# Side-chain replacements at a nanobody interface with an ASCH domain-containing protein

A phenylalanine projects from a strand of the target, an ASCH domain-containing protein, between aliphatic side chains and a lysine-rich helix. The starting nanobody was modelled over this site.

Target sequence: MSAHAIFDLAPLGSIVSWSDATPQPPERHKKKLSAWKTRNSQGRLIRKHGERTTGSYVARPDFTIHEGDFGGNGTIIVRIHRTFSVDSELIFNVLERPRTGSVRIFDRAGEYAELVHLAEDREAAEAWLKRHGYPNAVLDEVTANEVAADVIEGRAAA

Starting nanobody: QVQLQESGGGLVQPGGSLRLSCIASGRTALIDVMGWFRQVPGKERTFVSGIKFVNGKTYYVNSVKGRFTISRDRAKNTVYLQMNSLKPEDTAVYYCAALDLLEKGQYWGQGTQVTVSS

Modelled complex:
């Protein structure tokens, strides 16, 4: 899939991969392997921003994939993200879509919301929020109607 | 698959300095991020500083900005934390950590004690 197709069609919470279609370099080539990993990896789709105008500046649409967290158990971690323009020439795939009944947890309402967790169900989402400090969090359940609309293809969930 | 060994901890007076070292061994080519966390007994481990290997960008918790400097020596697979203007609240066990984003591995050292006391 193209980057534009991910922006248009992939639901937030999907596992998405990106690739430049080149083979993984040997581990002895540390610099090459490090650069290759920036073009070949996967993560959870957590944010989409449409085209925006600020004065005379026009920002192209983009999306952000969560790659991992630096840290372990506890309340403070460093989240690792990567943002892609819809003009990216990388090859994308949706590896997994959010299941019916899972619950998206956003850090806030509105256009600049970021998905901070995808919980198995509402009980799990509420338990997760008790352990994490998101005072403006918004919960959004993945419904059977949303999943059915995605399967039909070409219909965006309203 | 990655082993981390800290050194350089110790006892120092307020206003003093220490330099922590963390040597990585094993599959070090997999490491994307290295950094430091600290833990006071009875509290959760908290982030101190980190460095991304792809671009060298550094990160600090606000309480150490301007006092602590993270750096690396690529040839020695070593990350350093230069700690200046140490305060009693910096007293903790300091842990080195490494993250592999490709295989989703996170690795920890054994920790080194830093004590800031007059």
């Amino acid at each position: 899939m193209s980057a534009h197709a991910i922006f248009d069609l992939a639901p937030l919470g999907s596992i998405v991969s990106w690739s430049d279609a080149t083979p993984q370099p040997p581990e002895r080539h540390k610099k090459k392997l490090s650069a290759w990993k920036t073009r070949n990896s996967q993560g959870r789709l957590i944010r989409k921003h449409g085209e925006r105008t600020t004065g005379s500046y026009v920002a192209r649409p983009d999306f952000t994939i969560h790659e991992g967290d630096f840290g372990g158990n506890g309340t403070i971690i460093v989240r690792i993200h990567r943002t892609f323009s819809v003009d990216s020439e990388l090859i994308f795939n949706v590896l997994e879509r959010p299941r019916t009944g899972s619950v998206r947890i956003f850090d806030r309402a509105g256009e600049y919301a970021e998905l901070v967790h995808l919980a198995e169900d509402r009980e799990a989402a509420e338990a997760w929020l008790k352990r994490h400090g998101y005072p403006n969090a918004v919960l959004d359940e993945v419904t059977a109607n949303e999943v059915a609309a995605d399967v039909i293809e070409g219909r965006a969930a309203a | 698959q990655v082993q981390l060994q800290e050194s350089g901890g110790g006892l120092v007076q307020p206003g003093g300095s220490l330099r922590l070292s963390c040597i990585a061994s094993g599959r070090t080519a997999l490491i994307d991020v290295m950094g430091w966390f600290r833990q006071v007994p009875g509290k959760e481990r908290t982030f101190v500083s980190g460095i991304k290997f792809v671009n060298g960008k550094t990160y600090y918790v606000n309480s150490v900005k301007g006092r602590f400097t993270i750096s690396r020596d690529r040839a020695k697979n070593t990350v350093y934390l230069q700690m200046n203007s140490l305060k009693p609240e910096d007293t903790a066990v300091y842990y080195c950590a490494a993250l592999d984003l490709l295989e989703k591995g996170q690795y920890w050292g054994q920790g080194t004690q830093v004590t800031v006391s007059s």

All structures were predicted, and effects on binding were computed from them rather than measured. Numbering is sequential along each chain, not by antibody convention. Replacements were always made in the nanobody, on the parent sequence, meaning the best design so far.

## 1. Val33Ile and Leu101Arg

Val33 (CDR1) lay against the target's Phe70, and Leu101 (CDR3) against its Glu67 and Ile80. With both replaced, the complex seemed far more loosely bound in the prediction. No reliable pose emerged, perhaps because arginine placed a charge beside Ile80.

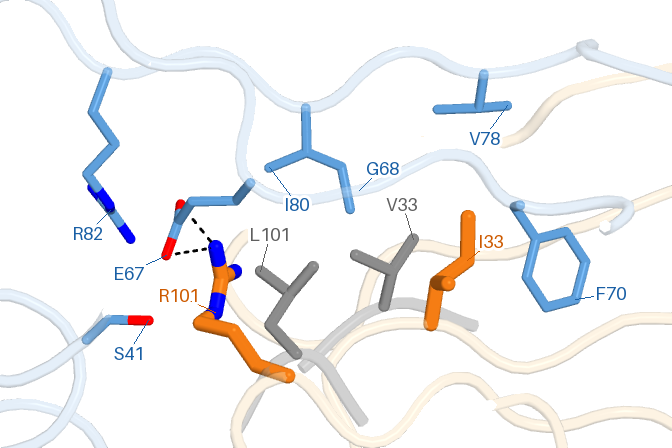
Val33Ile and Leu101Arg near target Glu67, Phe70 and Ile80, with old side chains gray, new ones orange and target residues blue. Here and below, any dashes link polar atoms that lie close in one sampled model; some don't hold up in repeat predictions, and the text doesn't count them.

## 2. Leu99Val and Leu101Met

CDR3's Leu99 touched target Phe70, while Leu101 touched Glu67 and Ile80. Built from the parent sequence, this variant was predicted to be much the weaker binder. Its placement was uncertain. Both replacements were hydrophobic, so shape may have mattered.

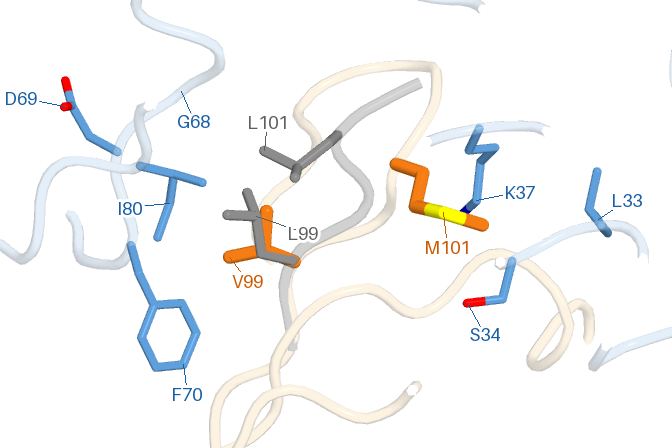
Leu99Val and Leu101Met overlaid on the earlier pose, near target Phe70 and Ile80.

## 3. Leu99Val and Leu102Lys

Leu99 met target Phe70, and Leu102 rested on target Lys37. Versus the parent sequence, the design was expected to bind far worse. It had no dependable pose. Valine, shared with design 2, may have been too short to cover the ring.

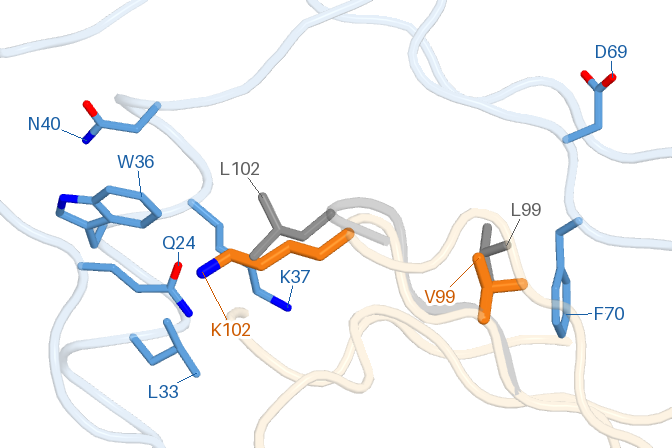
Leu99Val and Leu102Lys overlaid on the earlier pose, near target Lys37 and Phe70.

## 4. Leu101Arg and Gln106His

Leu101 contacted target Glu67 and Ile80, and CDR3's Gln106 hydrogen-bonded to the target backbone at Gly71. With these replacements, modelled binding seemed far looser. The pose was unresolved, as in design 1, casting suspicion on the shared Arg101.

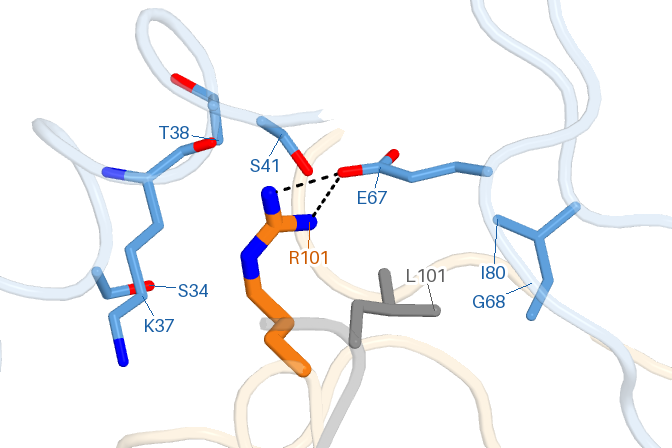
Leu101Arg near target Glu67 and Ile80.

## 5. Val54Asp and Gln106Asn

Val54 (CDR2) grazed target Ser34 and Thr38, while Gln106 bonded to Gly71. The variant was predicted to be neither stronger nor weaker, and was not kept. Asp54 remained peripheral, Asn106 bonded to the target's Asp69 backbone instead, and Thr28 lost its hydrogen bond to target Lys30.

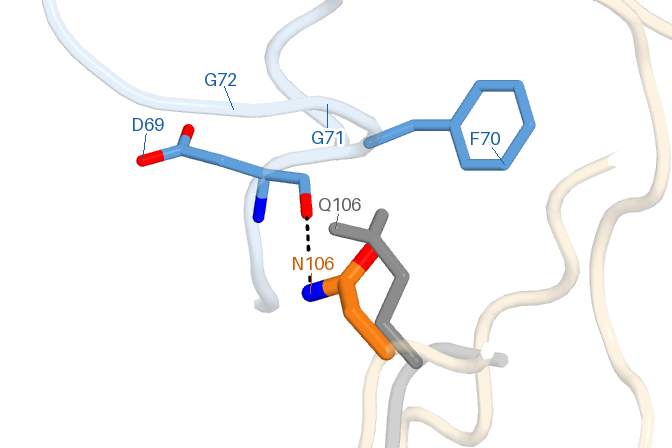
Gln106Asn near target Asp69 and Gly71.

## 6. Leu30Tyr and Lys52Arg

Leu30 (CDR1) bonded through its backbone to target Lys37, whereas Lys52 (CDR2) had no stable partner. The design was computed to bind better and became the parent sequence.

Tyr30 hydrogen-bonded to target Gln24 and leaned on Lys37, while Arg52 lay across Val78 and Ile80. The larger side chains plausibly covered more surface, offsetting the loss of Asp32's salt bridge to Lys37.

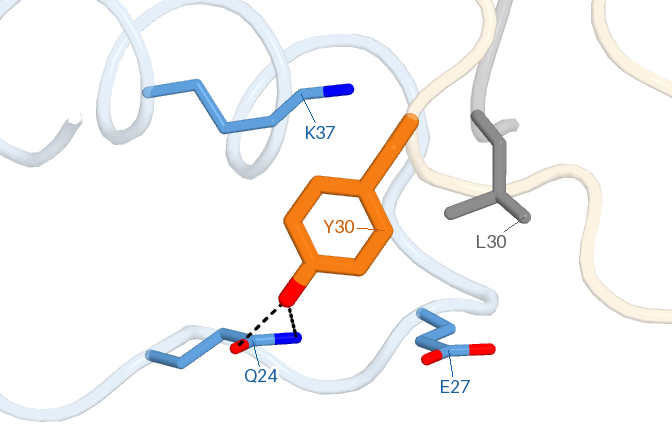
Leu30Tyr near target Gln24, Glu27 and Lys37.

## 7. Gly35Phe and Leu99Lys

Gly35 (CDR1) scarcely reached target Phe70, while Leu99 covered Gly68, Asp69 and Phe70. With both replaced, predicted binding seemed much looser. No pose was trustworthy. Added bulk or buried charge could each have disturbed the pocket around Phe70.

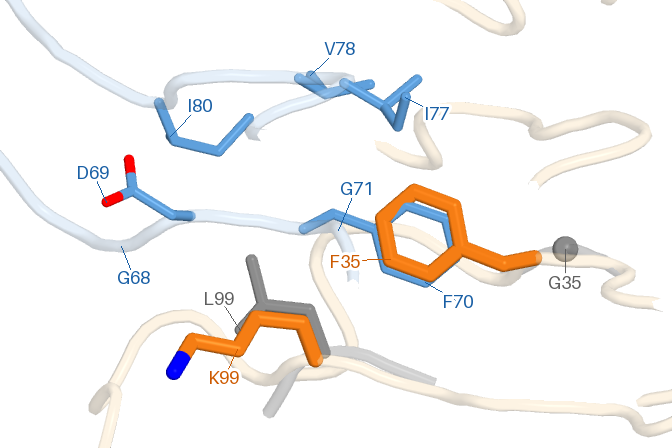
Gly35Phe and Leu99Lys overlaid on the earlier pose, around target Phe70.

## 8. Tyr30Leu and Gln106Asn

Tyr30 engaged target Gln24 and Lys37, and Gln106 engaged Phe70 and Gly71. This variant was modelled as much the weaker binder. It found no convincing pose, possibly because two contacts were trimmed at once.

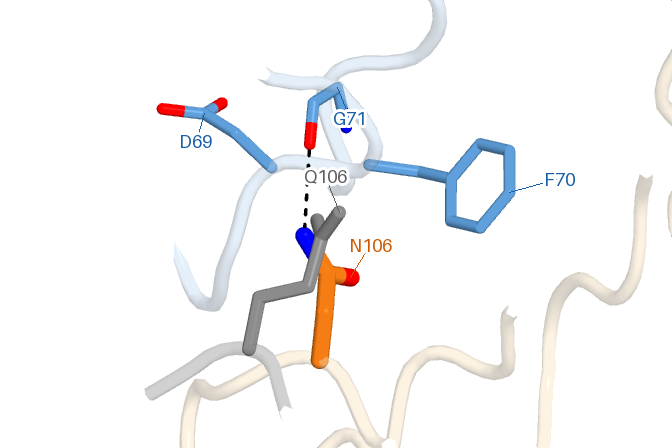
Gln106Asn near target Phe70 and Gly71.

## 9. Gly35Asp and Tyr59Phe

Gly35 bordered target Phe70, and Tyr59 (CDR2) rested on target Val78. The design was predicted to bind far worse. Its position could not be established. A carboxylate beside Phe70 seemed a likelier cause than the missing hydroxyl, though neither was tested alone.

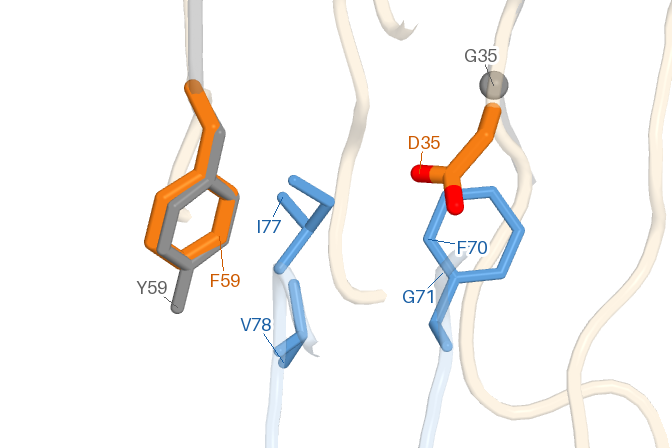
Gly35Asp and Tyr59Phe overlaid on the earlier pose, near target Phe70 and Val78.

## 10. Val54Asp and Gln106His

Val54 only brushed target Ser34, while Gln106 touched Phe70 and bonded to Gly71. With these replacements, the modelled complex seemed more tightly bound, and both were carried forward.

Asp54 now met target Thr38 and formed a salt bridge with Arg82. His106 bonded to the backbone at both Asp69 and Gly71 while lying against Phe70. Charge pairing and the extra hydrogen bond may both have helped.

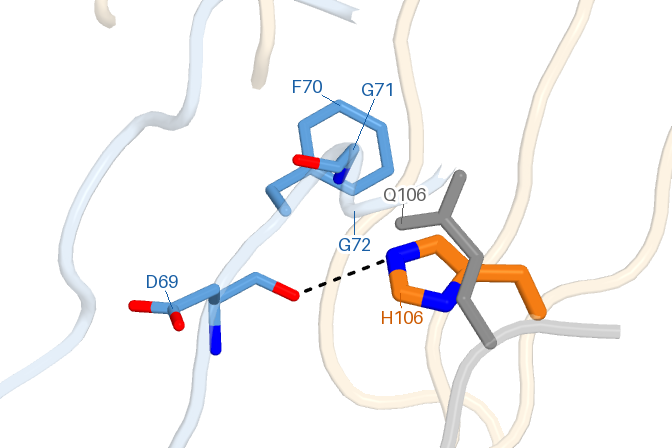
Gln106His near target Asp69, Phe70 and Gly71.

## 11. Tyr30Leu and His106Asn

Tyr30 bonded to target Gln24 and Glu27 and touched Leu33, while His106 spanned Asp69 to Gly71. The variant was predicted to be about as strong as the parent sequence, which was retained.

Leu30 kept only the backbone bond to Lys37, and Asn106 only the bond to Gly71. This sequence differed from design 8 only by Asp54, and from design 5 only by Arg52. It fared better than either, suggesting that both CDR2 residues mattered.

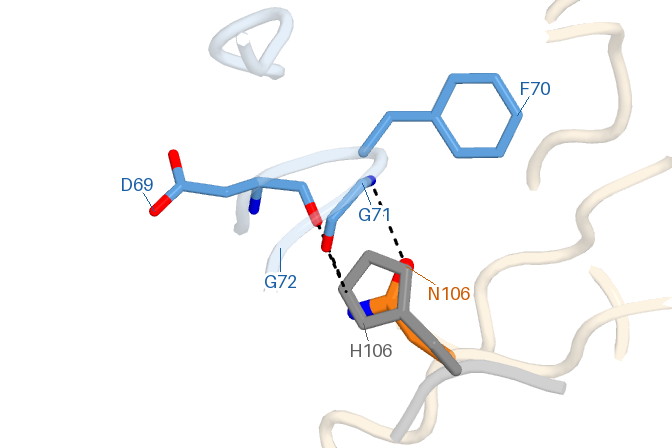
His106Asn near target Asp69 and Gly71.

## 12. Met34Phe and Gly50Val

Met34 (CDR1) and Gly50 (CDR2) each made marginal contact with target Phe70. The design was expected to bind far worse. Phe34 stayed marginal and Val50 pressed on the ring, but Phe47, Arg52 and Tyr59 lost contacts with Phe70, Ile80 and Val78, respectively. The added bulk probably displaced these neighbours.

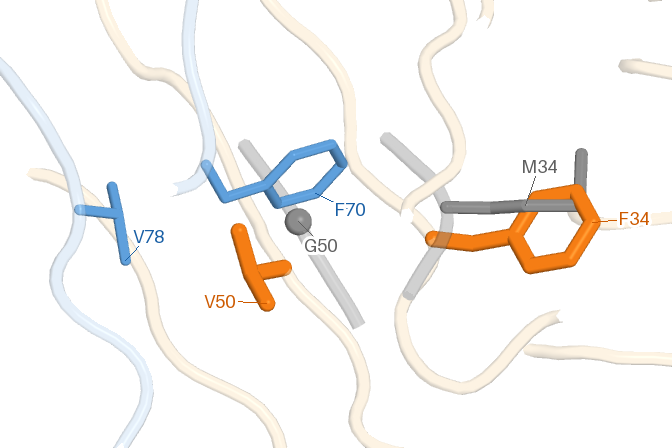
Met34Phe and Gly50Val near target Phe70 and Val78.

## 13. Tyr30Met and Arg52Gly

Tyr30 bonded to target Gln24 and Glu27. Arg52 paired with target Glu67, covered Ile80 and bonded to the His81 backbone. With both replaced, predicted binding seemed looser.

Met30 still touched Glu27 but lacked the hydroxyl's hydrogen bonds, and Gly52 held nothing. Since design 11 had tolerated losing the tyrosine, removing the arginine was probably the greater cost.

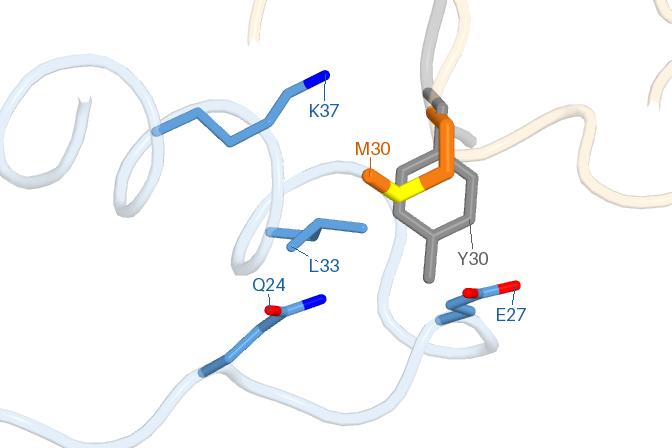
Tyr30Met near target Gln24 and Glu27.

## 14. Asn55Glu and Gly105Lys

Neither Asn55 (CDR2) nor Gly105 (CDR3) had a persistent target contact. The variant was computed to be neither stronger nor weaker, and was set aside. Glu55 paired with target Arg82 and Lys105 remained free. Loss of the Tyr30 bond to Gln24 and the Arg52 contact with Ile80 may have cancelled any gain.

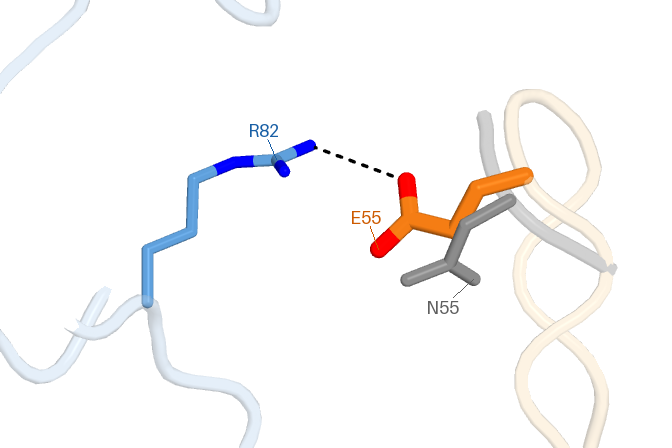
Asn55Glu near target Arg82.

## 15. Asp54Pro and Leu101His

Asp54 engaged target Thr38 and Arg82, while Leu101 lay on Glu67, Gly68 and Ile80. The design was predicted to bind far worse. No credible pose remained. Proline could not keep the salt bridge, and histidine may have fitted the leucine's site poorly.

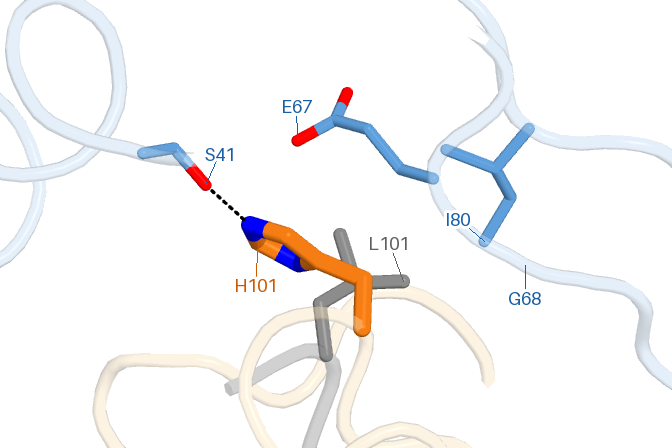
Leu101His near target Glu67, Gly68 and Ile80.

## 16. Asp54Asn and Ala98Ile

Asp54 paired with target Arg82, and Ala98 (CDR3) lay at the fringe of Phe70. With these replacements, the modelled complex seemed far more loosely bound.

Asn54 kept Thr38 but lost the salt bridge, and Ile98 gained nothing. CDR1 also lost bonds to target Glu27, Lys30 and Lys37. The missing charge may have contributed, but local contacts did not explain these distant losses.

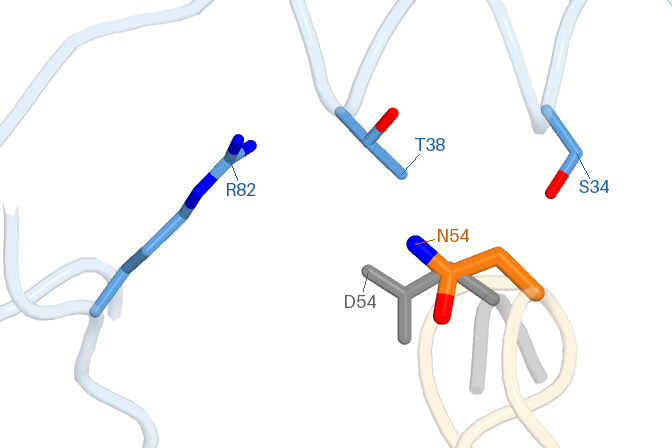
Asp54Asn near target Thr38 and Arg82.

## 17. Leu102Arg and Gly105Lys

In this parent sequence, neither Leu102 nor Gly105 held the target steadily. The variant was predicted to be the stronger binder, and both replacements were adopted.

Arg102 reached the target's Asn40 backbone with a hydrogen bond, while Lys105 again found no partner. Arginine's reach was the likelier explanation, although it was never tested alone.

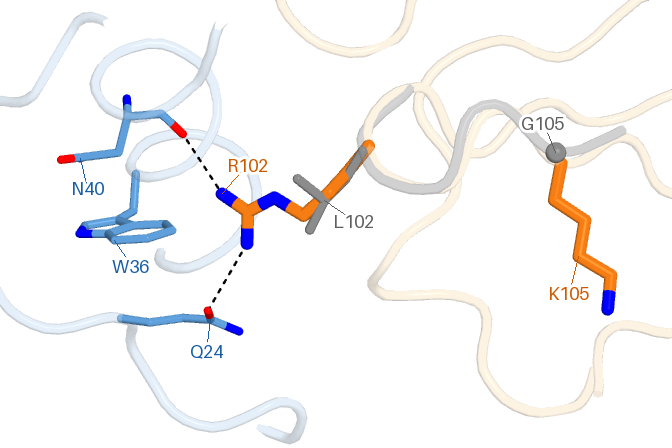
Leu102Arg and Gly105Lys with target Gln24, Trp36 and Asn40.

## 18. Ala29Ser and Asp32Val

In CDR1, Ala29 touched target Glu27 and bonded through its backbone to Lys37, with which Asp32 formed a salt bridge. The design was expected to bind far worse.

Ser29 added hydrogen bonds to Glu27 and Lys37, but Val32 merely skimmed Ile80. The pose shifted, separating Thr28 from target Lys30 and Tyr30 from Glu27. Removing the charge may have released the loop, though design 6 had improved without that salt bridge.

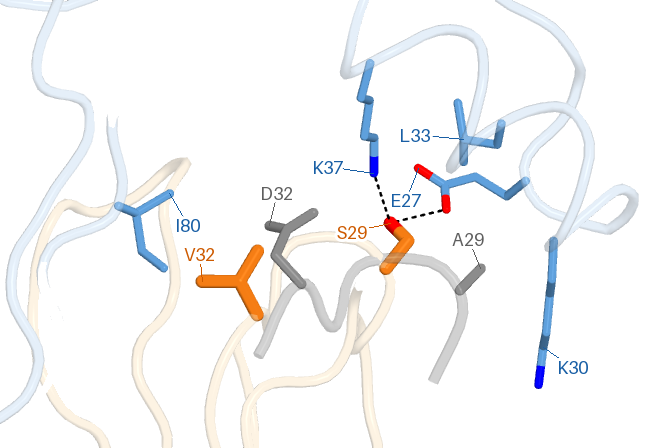
Ala29Ser and Asp32Val near target Glu27, Lys37 and Ile80.

## What the predictions favored

Design 17 was the best overall, with a confidently modelled interface and predicted binding far better than at the start. It carried Leu30Tyr, Lys52Arg, Val54Asp, Leu102Arg, Gly105Lys and Gln106His.

Final nanobody: QVQLQESGGGLVQPGGSLRLSCIASGRTAYIDVMGWFRQVPGKERTFVSGIRFDNGKTYYVNSVKGRFTISRDRAKNTVYLQMNSLKPEDTAVYYCAALDLREKKHYWGQGTQVTVSS

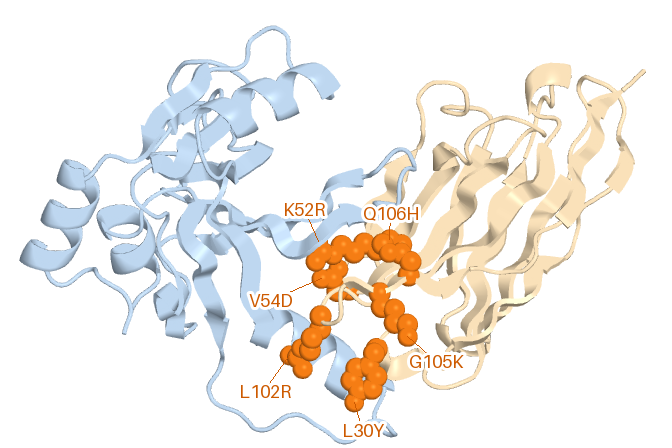
The final complex, with the target pale blue, the nanobody pale orange and side chains differing from the start as orange spheres.

The predictions favored a hydrophobic enclosure for target Phe70, built from the nanobody's Val33, Phe37, Phe47, Ala97 and Leu99, with Tyr59 and Leu101 covering target Ile80. Around it they favored complementary charges: Arg52 opposite target Glu67, Asp54 opposite Arg82, Asp32 opposite Lys37 and Arg27 opposite Glu27. Arg102 and His106 supplied hydrogen bonds to the target backbone, although His106 and Tyr30 could be exchanged together for smaller residues once Arg52 and Asp54 were present.

Because replacements came in pairs, the cautions are inferences. The predictions argued against replacing Leu99 or Leu101, enlarging Gly35 or Gly50 beside target Phe70, and removing the charges at nanobody positions 32, 52 and 54.